# Editing a nanobody against adenosylcobinamide kinase

The target, adenosylcobinamide kinase from Paenibacillaceae: MITLVTGGARSGKSRFAEQLALRISEHYSAPGYYIATAEAGDGEMAERIARHRERREQSMAGWQTIEEPYDLTGRLEEIAGTVSAEPVVLVDCLTLWLSNWLLCTEQDDPERRIEQQVSHLLAAAKELQGWLVIVTNEVGDGLVPEYPLGRMFRDLAGWMNQRMAEQADHVFLVTAGIPIELKRARYRFVAEDFCLR

The starting nanobody, numbered sequentially rather than by an antibody scheme: QVQLQESGGGLVQPGGSLRLSCAASGRISSSYSRSWFRQAPGKEREFVAVAGRPGGIKFYADSVQGRFTVSRDDAKNTVYLQMNSLKPEDTAVYYCAIFAPWSDDADDNYWGQGTQVTVSA

Predicted complex (target, then binder):
């Protein structure tokens, strides 16, 4: 089962995703795995990662934390091959994972290289037996509108989020701390909406 | 609060070279991209170059491709723009910019004050 959790900056999406993953783990007695995609860089980023880890140890006791900025696909496959029980896997976050790849990719055909990484991830997510909760960001948040790398990220993120949402059983939008399940609320074309006159 | 300061601008003859530097006053994540923009009088600010992580992707505006090289030295908290084969149309104020990649928790984007480059015939 795949659940996608999206929202804007400071929406509460990570908090909601953590709460959801904890409830699934508790209800099914499923082993918990947390995959952090933030890359330790300079001291400020490393300090934020350490504080984030400490908070998680308090709220998500007994969960295995994996710090993996790049090979998310390989980590999902590793978890699938290792566990004897169906796991709960929380990934935070998909858009930072994409950014990590974009910033370090080679000059030759970067969009195609990244699209291949996304396709591999989609396949690994589909094959995982258990519960996968993925945090991502709302498309179109203004990162860098004035330069090619920013435009490329926005396009790839939008494409990636749509492909993951198609595959997901549940998609939550979290806004102002309020989660809304989009697949239950999604519009389906019906003649009555267009012919009410 | 991080501040960016450009240096290395000045007056140069056509065909000459300049190297711009941008030093940051505080810690900036290595995950932030490092960019150069420029603005000529009466024109909108335009993109010049961007560097991802060290050893990673770089992009250049078509007008500077092959003449300009962007680089970064994260140990010195500095980004550079090497400008070769300068032309009169390269005359502009050059701005350093450092952009967060993506995150709820990312700091704001940073802009420098600018340095003047003048290429006079």

All structures and binding outcomes here are computed predictions, not measurements.

## 1. p.Arg53Thr

In the nanobody's CDR2, Arg53 forms a salt bridge with target Glu39, packs against Leu103 and Cys104, and makes a backbone hydrogen bond with Leu103. What is p.Arg53Thr likely to do to binding?

Likely diminish it greatly. The mutant has no reliable pose, perhaps because branched threonine fits poorly beside that backbone bond.

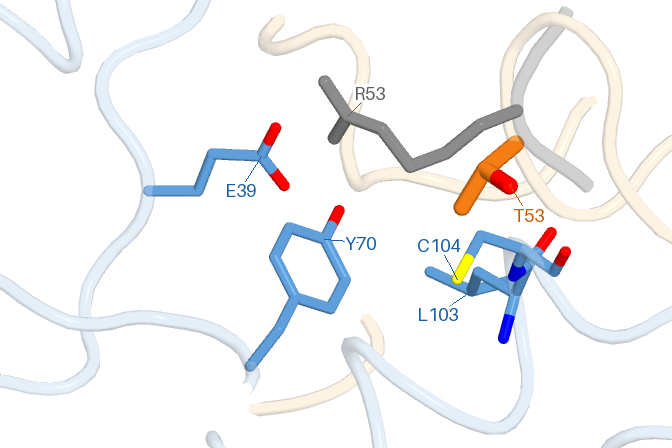
p.Arg53Thr on the template's pose near target Glu39, Tyr70, Leu103 and Cys104, with the old side chain gray, the new orange and target residues blue. Throughout, dashed lines are the polar contacts of just the one model drawn; the text goes by what most predictions agree on, which may be fewer bonds.

## 2. p.Gly56Trp

Gly56 in CDR2 only grazes target Leu103, Cys104 and Thr105. Does p.Gly56Trp damage the interface?

Yes, binding likely suffers badly. No convincing complex emerges. The loop may need glycine's flexibility, or lack room for an indole ring.

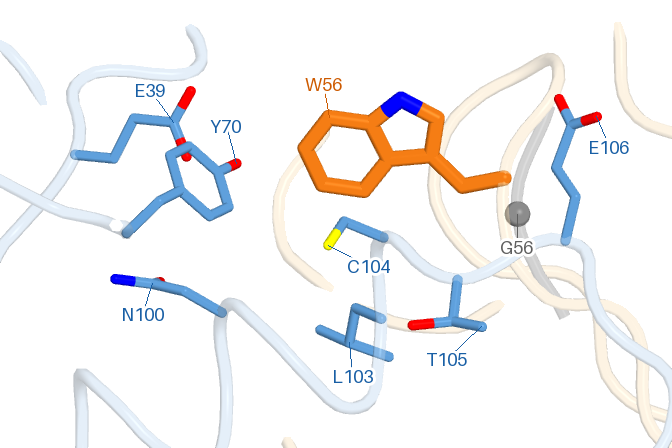
p.Gly56Trp near target Leu103, Cys104 and Thr105.

## 3. p.Ser33Asn

Ser33 in CDR1 brushes target Leu103, Tyr147 and Leu149. Is p.Ser33Asn an upgrade over the template?

No, it is a steep predicted downgrade. Placement becomes uncertain, possibly because a larger polar group crowds these hydrophobic neighbours.

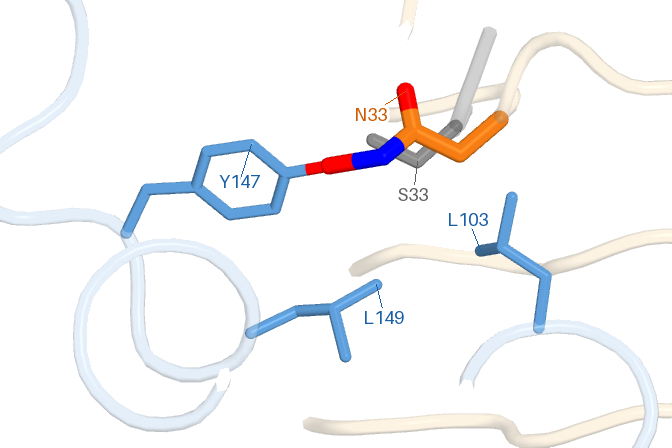
p.Ser33Asn near target Leu103, Tyr147 and Leu149.

## 4. p.Trp102Gln

Trp102 in CDR3 rests against target Asn137 and Phe153. Should p.Trp102Gln be considered a downgrade?

Yes, a large one in the prediction. The mutant finds no dependable pose, and glutamine probably cannot replace the broad aromatic surface.

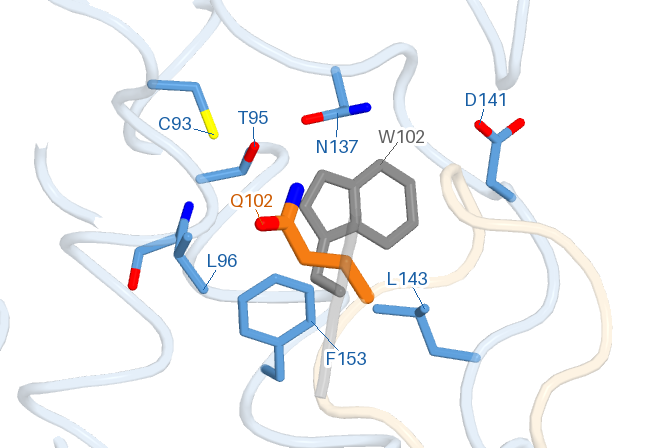
p.Trp102Gln on the template's pose near target Leu96, Asn137 and Phe153.

## 5. p.Ser30Arg

Ser30 in CDR1 makes no lasting contact with the target. What follows from p.Ser30Arg for target engagement?

Probably stronger engagement. Arg30 forms a salt bridge with target Glu39, suggesting that a long, positive side chain suits this acidic loop. The mutant becomes the template.

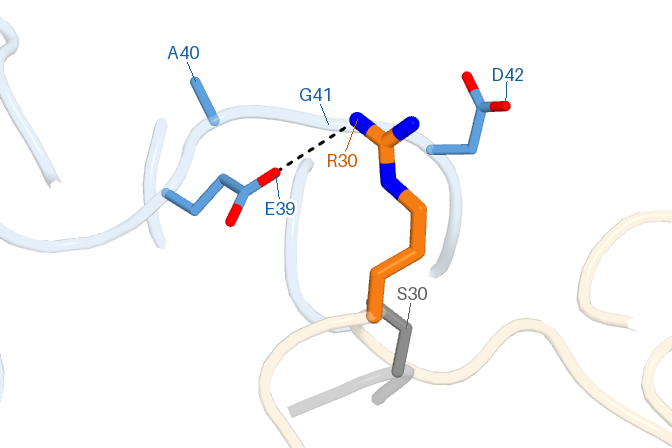
p.Ser30Arg near target Glu39 and Asp42.

## 6. p.Lys58Tyr

Lys58 in CDR2 has a backbone hydrogen bond to target Gln107. Is p.Lys58Tyr a favourable change?

No, it is predicted to be very unfavourable, with no trustworthy pose. The contacts do not explain this, since tyrosine has the same backbone.

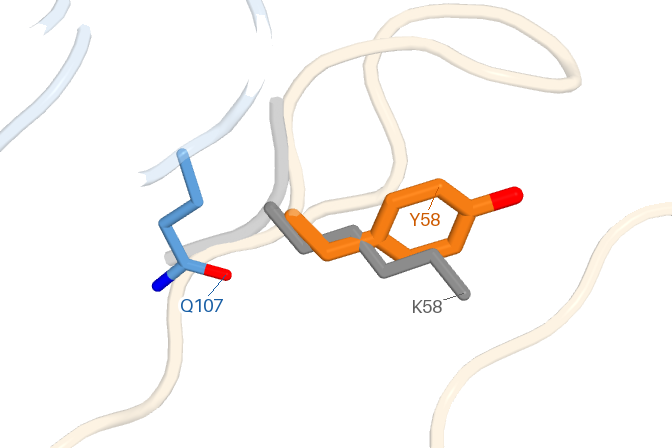
p.Lys58Tyr near target Gln107.

## 7. p.Trp102Leu

In the current template, Trp102 lies against target Leu96, Ser99 and Phe153. How is p.Trp102Leu likely to affect binding?

It likely weakens it sharply. As with glutamine, no clear pose emerges, so tryptophan's size and shape seem to matter beyond simple hydrophobicity.

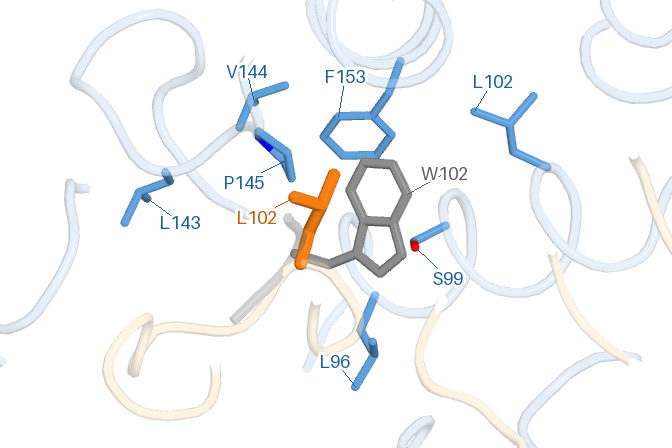
p.Trp102Leu near target Leu96, Ser99 and Phe153.

## 8. p.Pro101Leu

Pro101 in CDR3 makes only glancing contact with target Tyr147. Does p.Pro101Leu harm the interface?

No, it likely benefits binding. Leu101 nestles against target Ser99, Leu103, Tyr147, Leu149 and Phe153, apparently filling a largely hydrophobic hollow. The nanobody's Tyr32 and Trp102 also gain hydrogen bonds, to target Arg48 and Asn137 respectively. The edit joins the template.

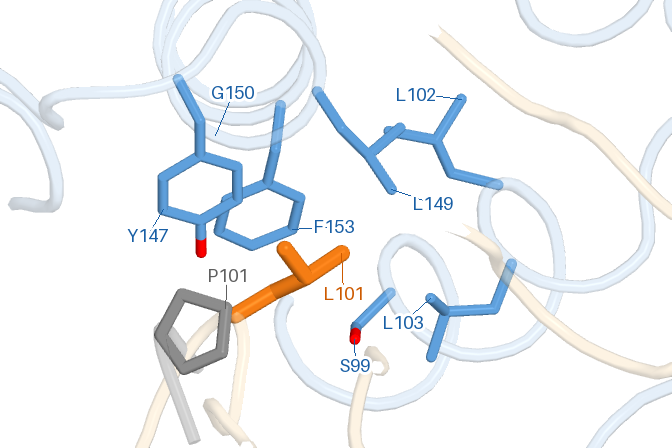
p.Pro101Leu near target Leu103, Tyr147, Leu149 and Phe153.

## 9. p.Phe99Pro

Phe99 in CDR3 leans on target Tyr147. Does p.Phe99Pro improve on the template?

No, it is a major predicted downgrade, without a credible pose. Proline removes the aromatic contact and may also distort the base of the loop.

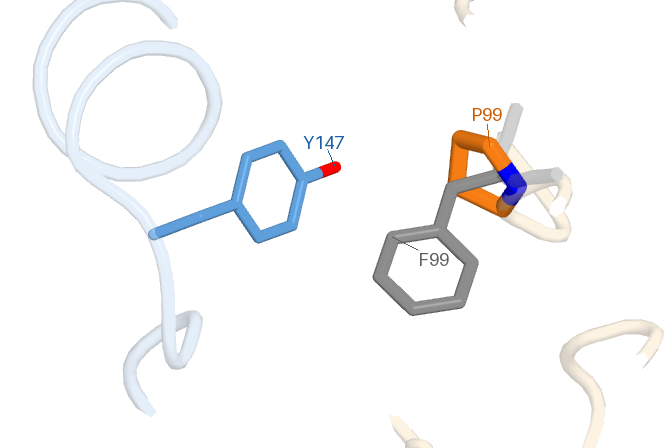
p.Phe99Pro on the template's pose near target Tyr147.

## 10. p.Arg53Gly

The nanobody's Arg53 retains its contacts with target Glu39, Leu103 and Cys104, and now also hydrogen-bonds to Tyr70. Is p.Arg53Gly a step down?

No, it is essentially a lateral move in the prediction. Gly53 keeps only the backbone bond to target Leu103, and the nanobody's Arg30 loses its salt bridge too. The backbone may therefore matter most, with glycine preserving a geometry that threonine upsets, although threonine was tried on an earlier template. Arg53 stays.

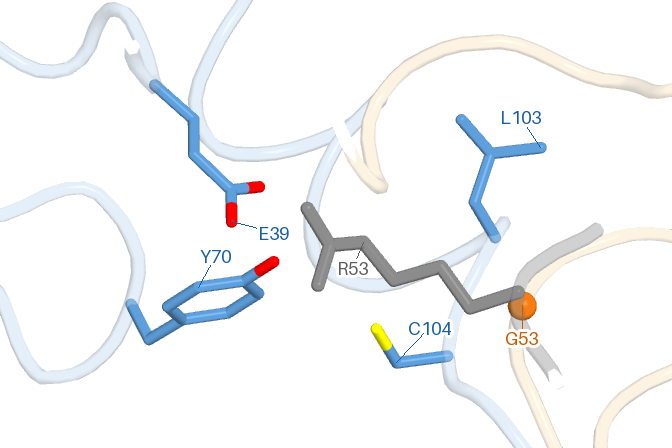
p.Arg53Gly near target Glu39, Tyr70, Leu103 and Cys104.

## 11. p.Tyr32Asp

Tyr32 in CDR1 packs against target Met45 and hydrogen-bonds to Arg48. What does p.Tyr32Asp mean for engagement?

Probably no change. Asp32 merely skims target Leu103, but new packing elsewhere, including nanobody Arg27 against target Glu44, may offset the losses. The template keeps Tyr32.

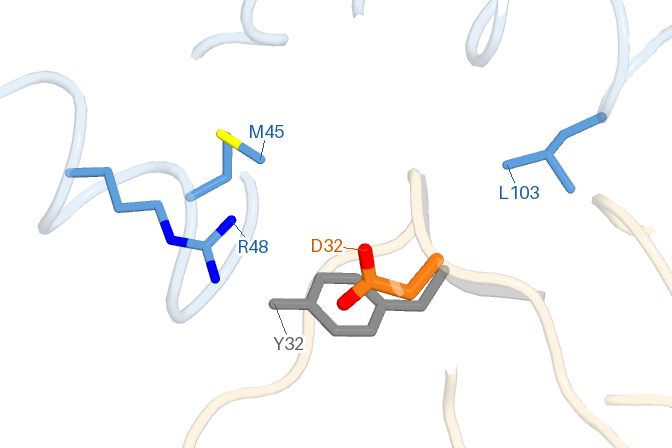
p.Tyr32Asp near target Met45, Arg48 and Leu103.

## 12. p.Ala106Pro

Ala106 in CDR3 has no persistent target contact. Is p.Ala106Pro favourable for binding?

Yes, the prediction is favourable. Pro106 packs against target Leu143, while the nanobody's Phe37 and Phe99 reach target Pro145 and Val144 respectively. Proline may steady CDR3 along this hydrophobic loop, outweighing lost polar contacts such as the salt bridge from nanobody Arg45 to target Glu146. This mutant is the new template.

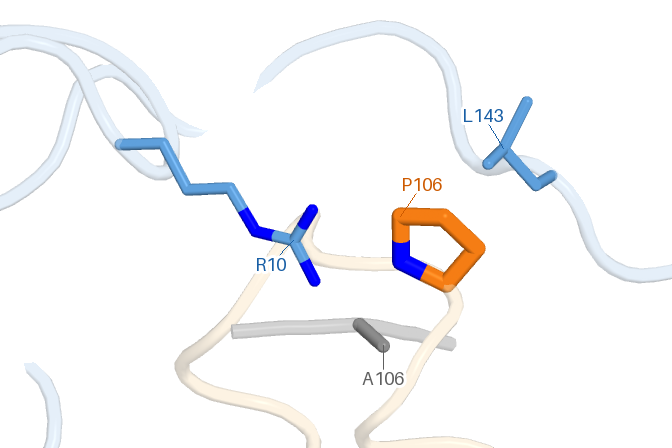
p.Ala106Pro near target Arg10 and Leu143.

## 13. p.Leu101Gly

The nanobody's Leu101 sits among target Leu103, Tyr147, Leu149 and Phe153. What is p.Leu101Gly likely to do?

Likely reduce binding severely. The pose is no longer reliable. Glycine presumably empties the hollow and loosens a loop that the original proline at least restrained.

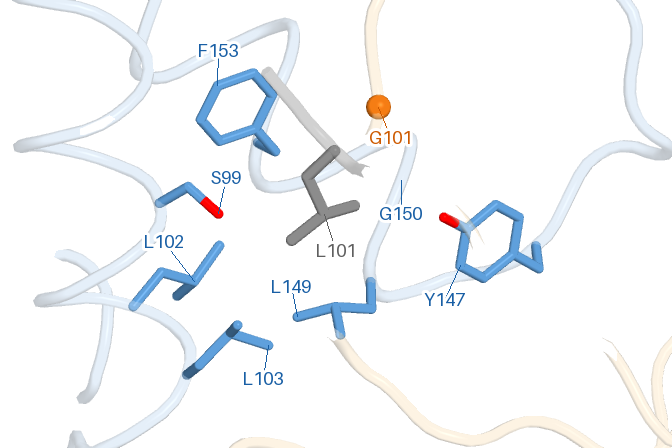
p.Leu101Gly on the template's pose near target Leu103, Tyr147, Leu149 and Phe153.

## 14. p.Pro106Arg

The nanobody's Pro106 rests on target Leu143. Does p.Pro106Arg hurt the interface?

Yes, binding likely suffers. Arg106 finds no stable partner, and nanobody Phe37 loses its contact with target Pro145. Losing the rigid ring may be responsible, and positive charge may sit poorly near target Arg10. Pro106 stays.

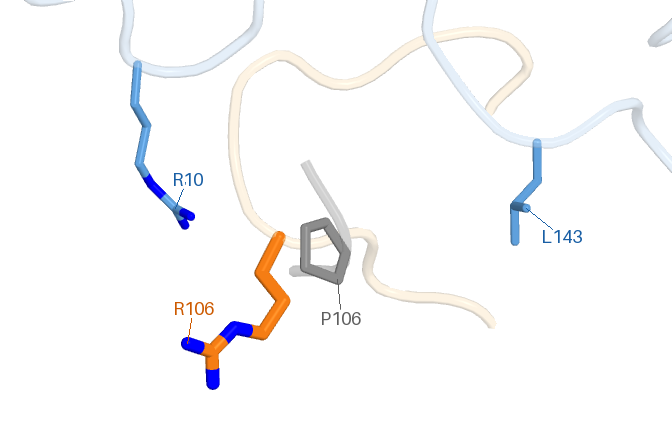
p.Pro106Arg near target Arg10 and Leu143.

## 15. p.Lys58Arg

The nanobody's Lys58 still has its backbone bond to target Gln107. Is p.Lys58Arg an upgrade?

No, it is a predicted sideways move. Arg58 preserves that bond. Given the tyrosine result, this position may prefer a flexible, positive side chain. The template retains lysine.

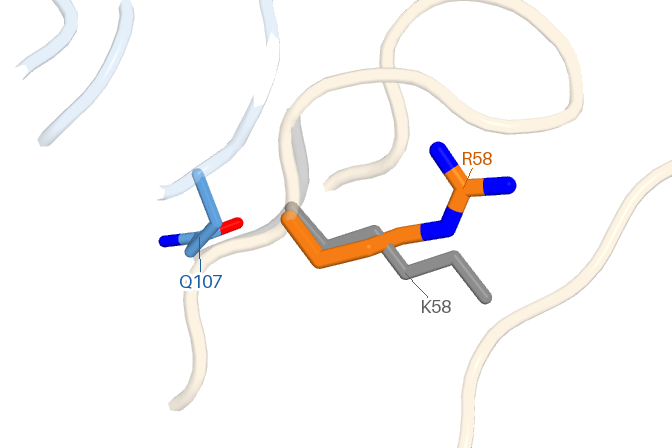
p.Lys58Arg near target Gln107.

## 16. p.Ile28Phe

Ile28 in CDR1 lies against target Met45. Should p.Ile28Phe count as a downgrade?

No, predicted binding is about level. Phe28 touches the same methionine, so either hydrophobic side chain appears adequate. The edit is not kept.

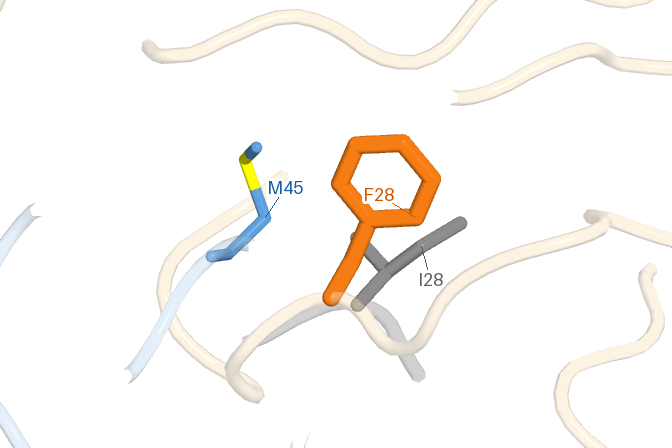
p.Ile28Phe near target Met45.

## 17. p.Asp105Ser

Asp105 in CDR3 packs against target Ala9 and forms salt bridges with Arg10 and Arg48. How does p.Asp105Ser affect engagement?

Probably very little. Ser105 only brushes target Ala9 and Arg10, and its salt bridges are gone. Such pairs may give little net benefit once the cost of shedding water is paid. The template is unchanged.

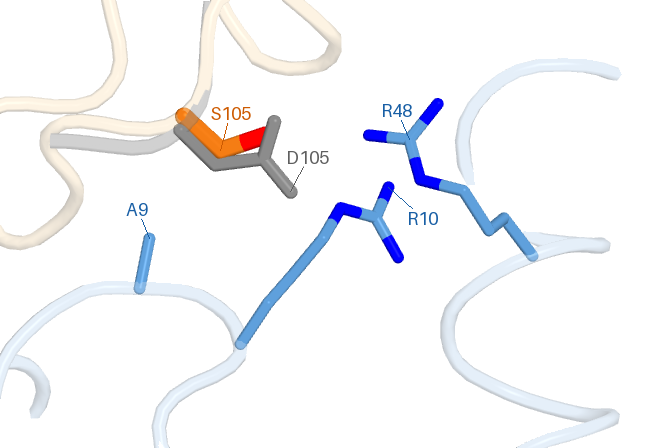
p.Asp105Ser near target Ala9, Arg10 and Arg48.

## 18. p.Leu101Val

The nanobody's Leu101 contacts target Leu103, Tyr147, Leu149 and Phe153. Is p.Leu101Val a favourable change?

It is predicted to be neutral. Val101 holds on to target Leu149 and Phe153, while nanobody Trp102 gains packing on Phe153 and a backbone bond to Asn137. A smaller hydrophobic residue seems sufficient when its neighbour adjusts. Leu101 stays.

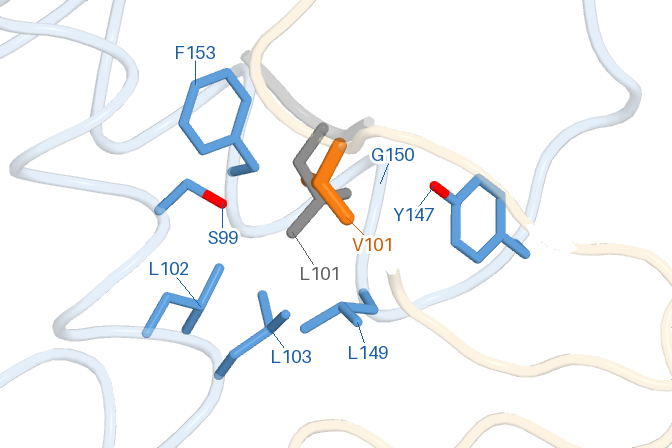
p.Leu101Val near target Leu103, Tyr147, Leu149 and Phe153.

## What this target wants

The best design carries p.Ser30Arg, p.Pro101Leu and p.Ala106Pro. Its modelled interface is confident, and it is predicted to bind far better than the starting nanobody.

Its sequence: QVQLQESGGGLVQPGGSLRLSCAASGRISRSYSRSWFRQAPGKEREFVAVAGRPGGIKFYADSVQGRFTVSRDDAKNTVYLQMNSLKPEDTAVYYCAIFALWSDDPDDNYWGQGTQVTVSA

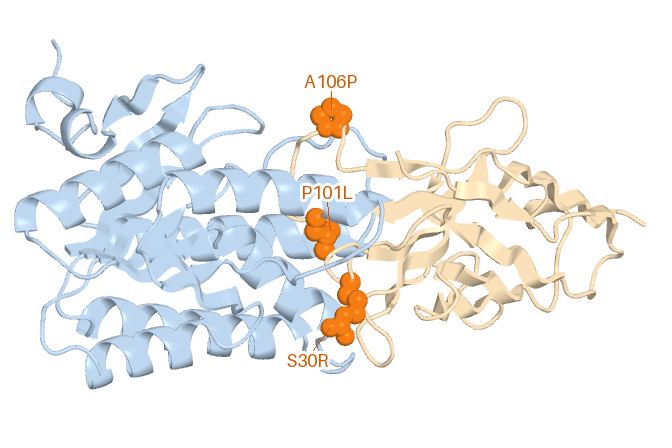
The final complex, with the target pale blue, the nanobody pale orange and side chains that differ from the start as orange spheres.

The predictions favour hydrophobic coverage of target Leu103 and the stretch from Leu143 to Phe153. On the nanobody, that means leucine or valine at 101, phenylalanine at 99 and proline at 106, with tryptophan at 102 against target Thr95, Leu96 and Ser99. The nanobody's Phe37, Phe47, Val50 and Phe59 extend this surface, though they are untested.

They also favour arginine at nanobody position 30, facing target Glu39, and a CDR2 that keeps its backbone bonds to target Leu103, Thr105 and Gln107. Arginine or glycine serves at nanobody position 53, and lysine or arginine at 58. Positions 28, 32 and 105 tolerate the edits tried, so a visible contact is not always a necessary one.

The predictions argue against enlarging the nanobody's Ser33 or Gly56 or replacing Trp102, and against threonine at 53, tyrosine at 58, proline at 99, glycine at 101 and arginine at 106.